Shaping a nanobody to a UPF0033 domain

The chemical problem at this site is that nonpolar side chains, which favor burial, lie among polar and charged ones, which need hydrogen-bond partners once water is displaced. A binder must satisfy both on a surface formed by two helical stretches and a loop. The target is a UPF0033 domain-containing protein from Sutterellaceae, and the binder is a nanobody with three binding loops, CDR1, CDR2 and CDR3.

Target sequence: MLDLRGMACPLPVLRTKKALAKKAAGDVVEVLTDDPHAVPDIRLFCEQSGHILVAQEMQADGKTTKHVVKHRP

Starting nanobody: QVQLVESGGGSVQAGGSLRLSCAASGTTSRLVAMGWFRQAPGKEREGVAALYVASGATYYADSVKGRFTVSLDNAKNTVYLQMNSLKPEDTALYYCAAPRSFPDDILDPGSMDYWGQGTQVTVSA

All structures here are generated by a model, and their effects on binding are predicted rather than measured. Residues are numbered sequentially along each chain, without an antibody numbering scheme. Each round applies mutations to the incumbent, the best design so far, and compares the result with it.

Round 1. After Y59F/D104E, the binder is predicted to bind far more tightly. The starting design has no reliable placement on the target, so there are no old contacts to compare. In the variant, Phe59 in CDR2 grazes target Cys9, and Glu104 in CDR3 just reaches target Leu14 and Lys18. Removing a hydroxyl may suit the nonpolar cysteine, and an extra methylene may bring the acid nearer the lysine. Such light contacts hardly explain so large a gain, however, and neither mutation can be credited alone. Both are carried forward.

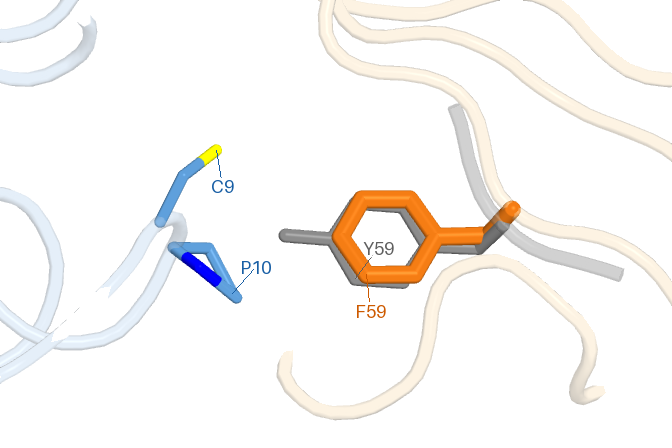
Y59F beside target Cys9 and Pro10, with the old side chain gray, the new one orange and target residues blue. Throughout, dashed lines are the polar contacts of just the one model drawn; a bond that most other predictions lack is treated as absent in the text.

Round 2. The predicted effect of S55E/S101R on affinity is strongly detrimental. In the incumbent, CDR2 Ser55 rests against target His37 and hydrogen-bonds to target Asp41, while CDR3 Ser101 hydrogen-bonds to target Lys17. The variant cannot be placed with confidence. Each mutation puts a long, charged side chain near a like charge, glutamate by aspartate and arginine by lysine, so repulsion is a plausible cause. Both serines stay.

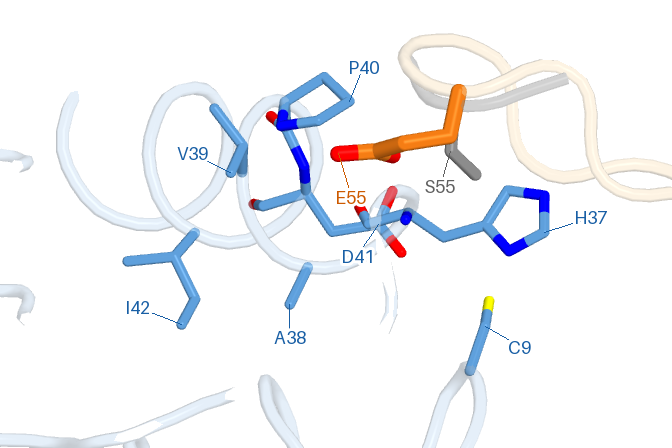
S55E laid onto the earlier design's pose, near target His37, Pro40 and Asp41.

Round 3. Swapped into the incumbent, A54K/R100K/S101K is predicted to impair binding severely. Ala54 in CDR2 fits against target Pro40 and Leu44, Arg100 in CDR3 brushes target Gln48, and Ser101 has its bond to target Lys17. With the lysines in place, no dependable complex emerges. Lys54 would bring bulk and charge to a nonpolar contact, and Lys101 would again face a positive charge. Either could be responsible, and the variant is dropped.

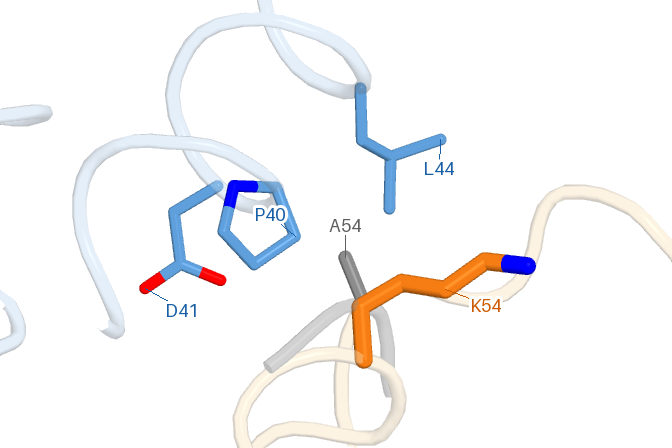
A54K with target Pro40, Asp41 and Leu44.

Round 4. If R100N/E104W is made, binding is expected to be poorer. Asn100 loses the arginine's light touch on target Gln48. Trp104 settles against target Leu14, which the glutamate only skims, but no longer reaches target Lys18. Giving up the long polar side chains may cost more than the added nonpolar contact returns. The incumbent stands.

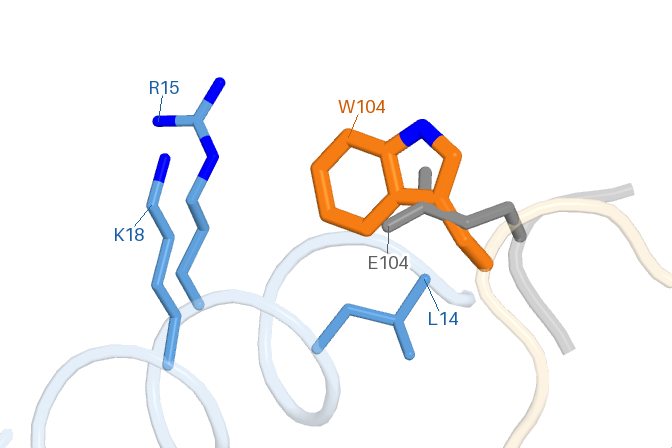
E104W with target Leu14, Arg15 and Lys18.

Round 5. The V32Y/A54L variant is predicted to bind much more weakly than the incumbent. Val32 in CDR1 lies against target Leu44 and Gln48, and Ala54 meets the same leucine along with target Pro40. Once both are enlarged, the binding geometry becomes uncertain. Leucine preserves the nonpolar character of position 54, so crowding against the helix is a reasonable inference, although the tyrosine could also contribute. Neither mutation is kept.

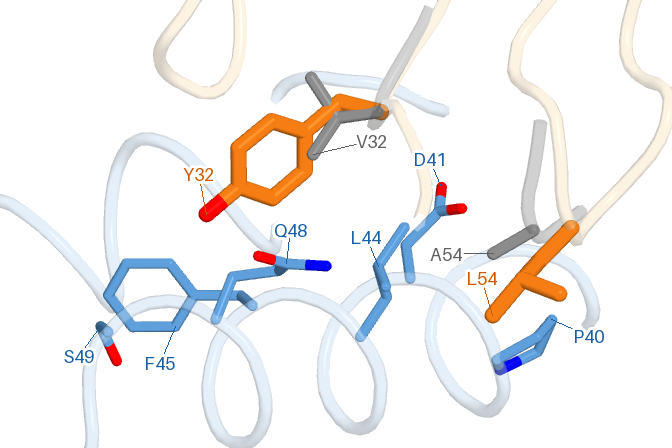
V32Y/A54L along the target helix bearing Pro40, Leu44 and Gln48.

Round 6. After Y52F/P103V, the binder is expected to bind more tightly. Phe52 in CDR2 covers target Cys9 and Pro10 just as the tyrosine does, but has no hydroxyl to accommodate. Val103 in CDR3 retains the proline's faint contact with target Leu14 and also grazes target Pro10. The neighboring Glu104 now lies against target Leu11 and Leu14, which suggests that removing the proline lets the loop settle closer. The contributions cannot be separated, and both mutations join the incumbent.

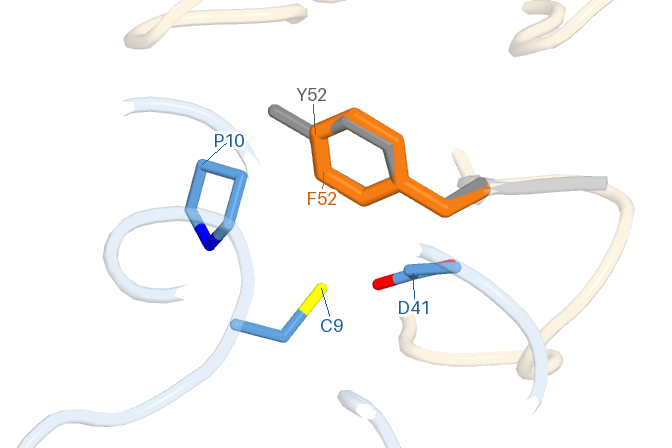
Y52F with target Cys9, Pro10 and Asp41.

Round 7. The expected effect of V32L/V103Y on affinity is highly detrimental. Binder Val32 contacts target Leu44, and Val103 sits at the edge of target Pro10 and Leu14. The model finds no trustworthy arrangement for the variant. Both mutations replace a compact, β-branched side chain with a longer one, which may disturb the fit or the loop shapes. A light contact need not mean there is room to grow. The valines remain.

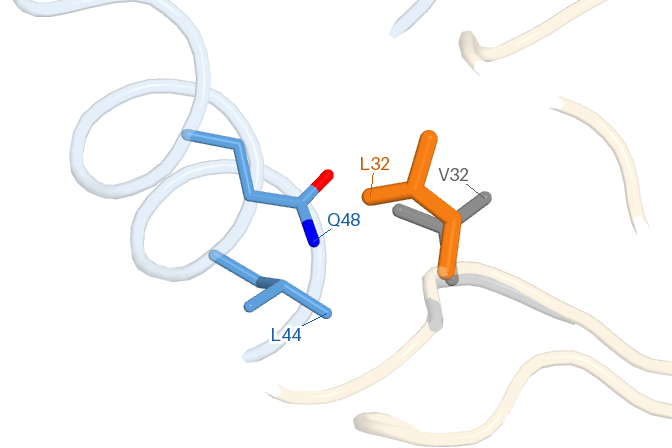
V32L with target Leu44 and Gln48.

Round 8. Introducing F52W/A57S is predicted to impair binding greatly. Trp52 covers the same target Cys9 and Pro10 as phenylalanine, so its larger ring finds no new partner. In CDR2, Ala57 nestles against target Cys9 and His37, whereas Ser57 trades that packing for a hydrogen bond to the histidine. Glu104 also loses target Leu11. The new bond apparently fails to make up for a poorer overall fit, and the variant is discarded.

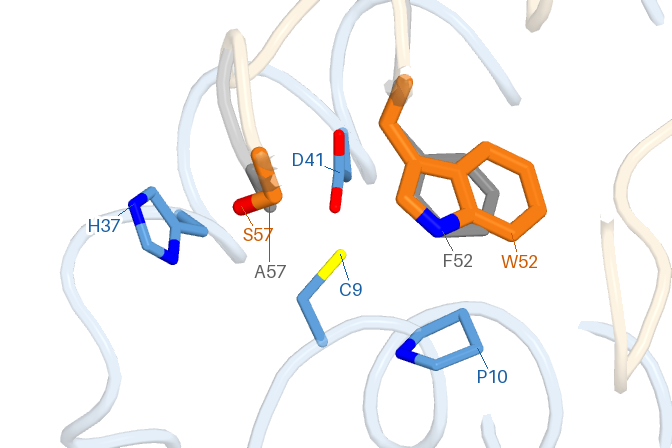
F52W/A57S with target Cys9, Pro10, His37 and Asp41.

Round 9. With S55T/A57S/F59S, modelled binding is far poorer. These CDR2 positions normally meet target Asp41, His37 and Cys9, but the variant has no well-defined binding mode. Threonine adds a branch beside the Ser55 hydrogen bond, Ser57 makes a nonpolar contact polar, and Ser59 removes an aromatic ring. A57S has now appeared in two unfavorable variants, which casts suspicion on it without isolating it. The incumbent is unchanged.

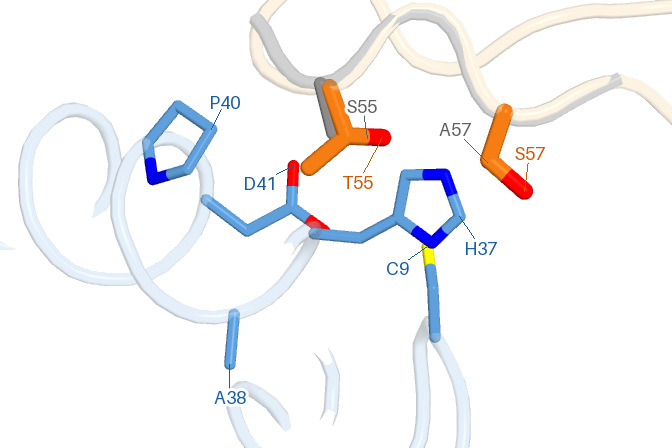
S55T/A57S laid onto the earlier design's pose, near target Cys9, His37 and Asp41.

Round 10. The R100I/F102M variant is predicted to show much weaker binding than the incumbent. Arg100 has only its marginal contact with target Gln48, but Phe102 in CDR3 bridges the helices, touching target Val13, Asp41 and Phe45. The variant cannot be positioned reliably. Methionine is hydrophobic, yet its flexible chain may be a poor substitute for a broad, rigid ring. A cost from Ile100 cannot be excluded, and both mutations are set aside.

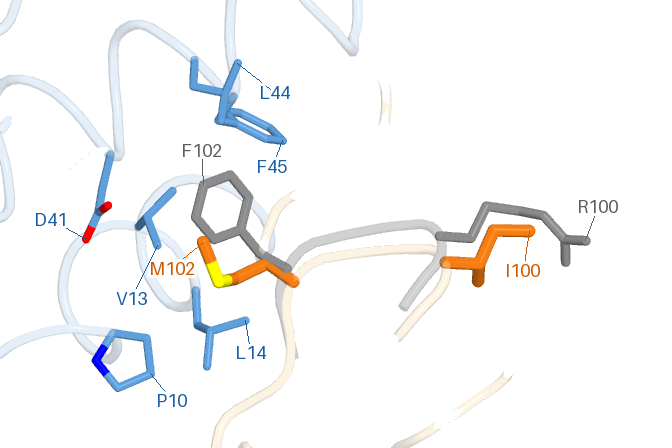
F102M/R100I with target Val13, Asp41, Leu44 and Phe45.

Round 11. After S29D/R30S/P99G, the binder is predicted to bind more tightly. In CDR1, Ser29 only brushes target Gln48, whereas Asp29 forms a backbone hydrogen bond with it. Ser30 keeps the backbone bond that Arg30 makes to the same glutamine, while giving up the arginine's contact with target Leu44. Position 99 in CDR3 has no lasting target contact as either proline or glycine, so any effect there is probably conformational. Elsewhere, Phe59 closes on target Cys9, and Glu104 eases off target Leu14. The gain may reflect better seating of the loops, and all three mutations are carried forward.

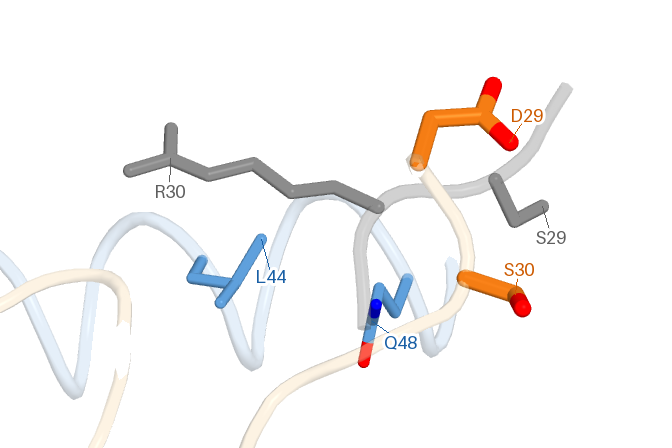
R30S/S29D with target Leu44 and Gln48.

Round 12. The computed effect of D29Q/L31F/V53F on affinity is detrimental. Gln29 merely skims target Gln48, losing the aspartate's backbone bond. Phe31 in CDR1 touches target Leu44 and Gln48 as lightly as leucine does, and Phe53 in CDR2 loses the valine's slight contact with target Leu44. The rings add no packing, and the lost bond may account for the decline. None of these mutations is retained.

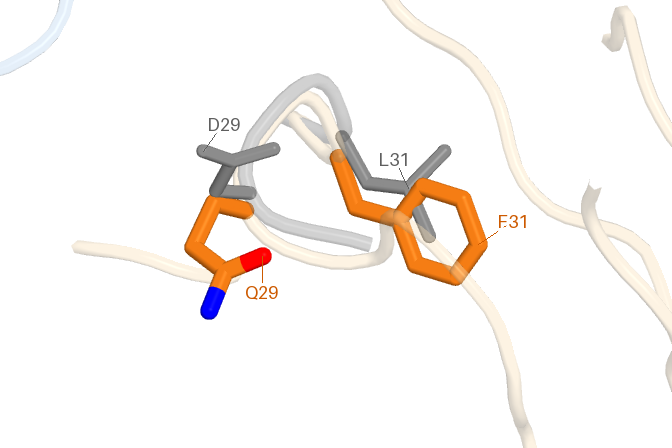
L31F/D29Q, with no target residue close enough to be drawn.

Round 13. Placed in the incumbent, S30N/F59W/V103I is expected to impair binding. Asn30 preserves the backbone bond to target Gln48, and Ile103 grazes target Pro10 and Leu14 just as valine does. Trp59 extends the phenylalanine's contact from target Cys9 to Pro10, while Glu104 shifts from target Leu11 to Leu14. These contacts do not clearly explain the decline. The incumbent holds.

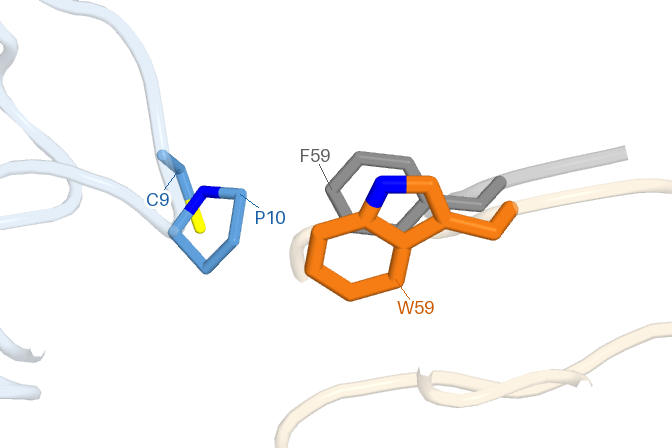
F59W with target Cys9 and Pro10.

Round 14. If L31F/F102R/E104Y is made, binding is predicted to be much poorer. In the incumbent, Leu31 is peripheral, Glu104 lies against target Leu11, and Phe102 contacts target Val13, Asp41, Leu44 and Phe45. The variant yields no credible complex. Although arginine could in principle pair with target Asp41, it would bring a charge among largely nonpolar neighbors. Loss of the ring is the leading suspect, as in round 10, and the variant is rejected.

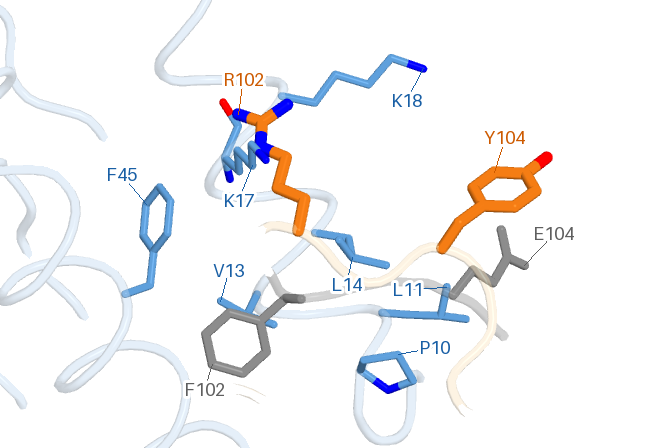
F102R/E104Y laid onto the earlier design's pose, near target Leu11, Val13, Leu14 and Phe45.

Round 15. The A54G/S55H variant is expected to bind far more weakly than the incumbent. Gly54 loses the alanine's contacts with target Pro40 and Leu44. His55 keeps the serine's contact with target His37 and its hydrogen bond to Asp41, and also reaches target Cys9 and Pro40. However, binder Ala57 loses target Cys9 and His37, and the backbone bond from Asp29 to target Gln48 disappears as one from Arg100 forms. The missing methyl, the bulkier histidine or both seem to shift the binder. Ala54 and Ser55 stay.

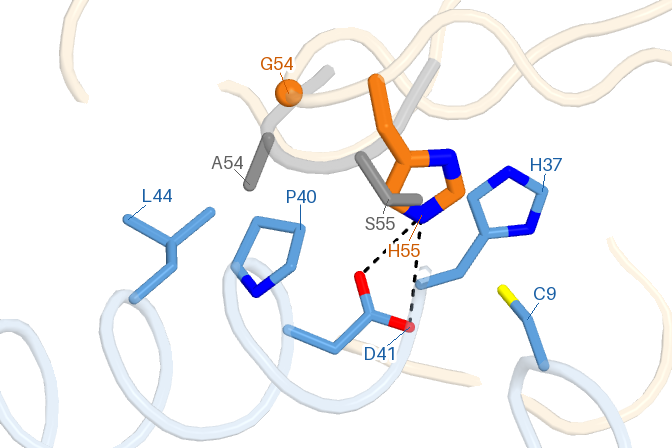
S55H/A54G with target Cys9, His37, Pro40, Asp41 and Leu44.

Round 16. After V32Y/R100L, the binder is predicted to bind more loosely. Tyr32 presses against target Leu44 and Gln48, which Val32 by now only grazes, while Leu100 loses the arginine's touch on that glutamine. Meanwhile, Ser30 loses its backbone bond to target Gln48, and Phe102 loses target Leu44. The tyrosine may gain its contacts at its neighbors' expense. It is nonetheless compatible with a defined complex here, which hints that A54L contributed to the larger loss in round 5. The variant is not adopted.

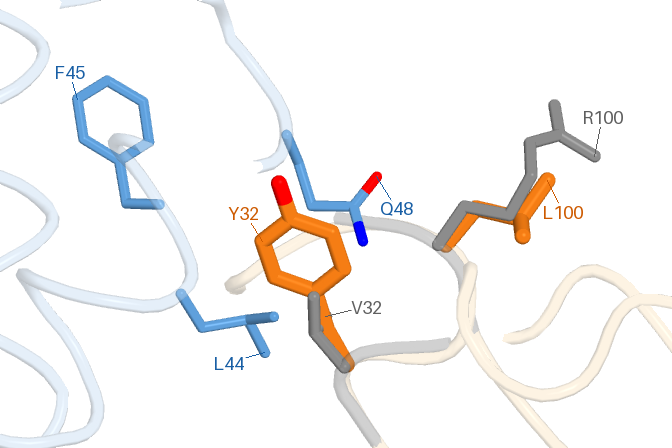
V32Y/R100L with target Leu44, Phe45 and Gln48.

The best design overall is the incumbent from round 11, carrying S29D/R30S/Y52F/Y59F/P99G/P103V/D104E. Its interface is modelled with confidence, and it is predicted to bind far better than the starting nanobody.

Final nanobody: QVQLVESGGGSVQAGGSLRLSCAASGTTDSLVAMGWFRQAPGKEREGVAALFVASGATFYADSVKGRFTVSLDNAKNTVYLQMNSLKPEDTALYYCAAGRSFVEDILDPGSMDYWGQGTQVTVSA

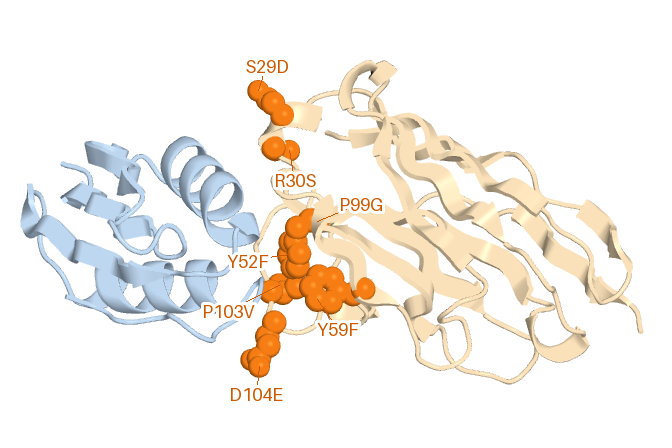
The whole final complex, with the target pale blue, the binder pale orange and side chains that differ from the start shown as orange spheres.

For this target, the predictions favor phenylalanine at three binder positions: Phe102 among target Val13, Asp41, Leu44 and Phe45, Phe52 over target Cys9 and Pro10, and Phe59 beside that cysteine. Between the rings of CDR2 they favor small residues, with Ala54 against target Pro40 and Leu44, Ala57 against target Cys9 and His37, and Ser55 hydrogen-bonded to target Asp41. At the edges, Asp29 and Ser30 make backbone bonds with target Gln48, and Glu104 lies against target Leu11.

Because the mutations are always tested in groups, the cautions apply to single positions only by inference. The predictions disfavor tryptophan at binder positions 52 and 59, enlargement at 32, 54, 55 and 103, glycine at 54, serine at 57, and replacement of Phe102 or Arg100. They also disfavor like charges facing target Asp41 or Lys17. Throughout, they reward side chains that fit while preserving their neighbors' contacts over those that simply touch more of the target.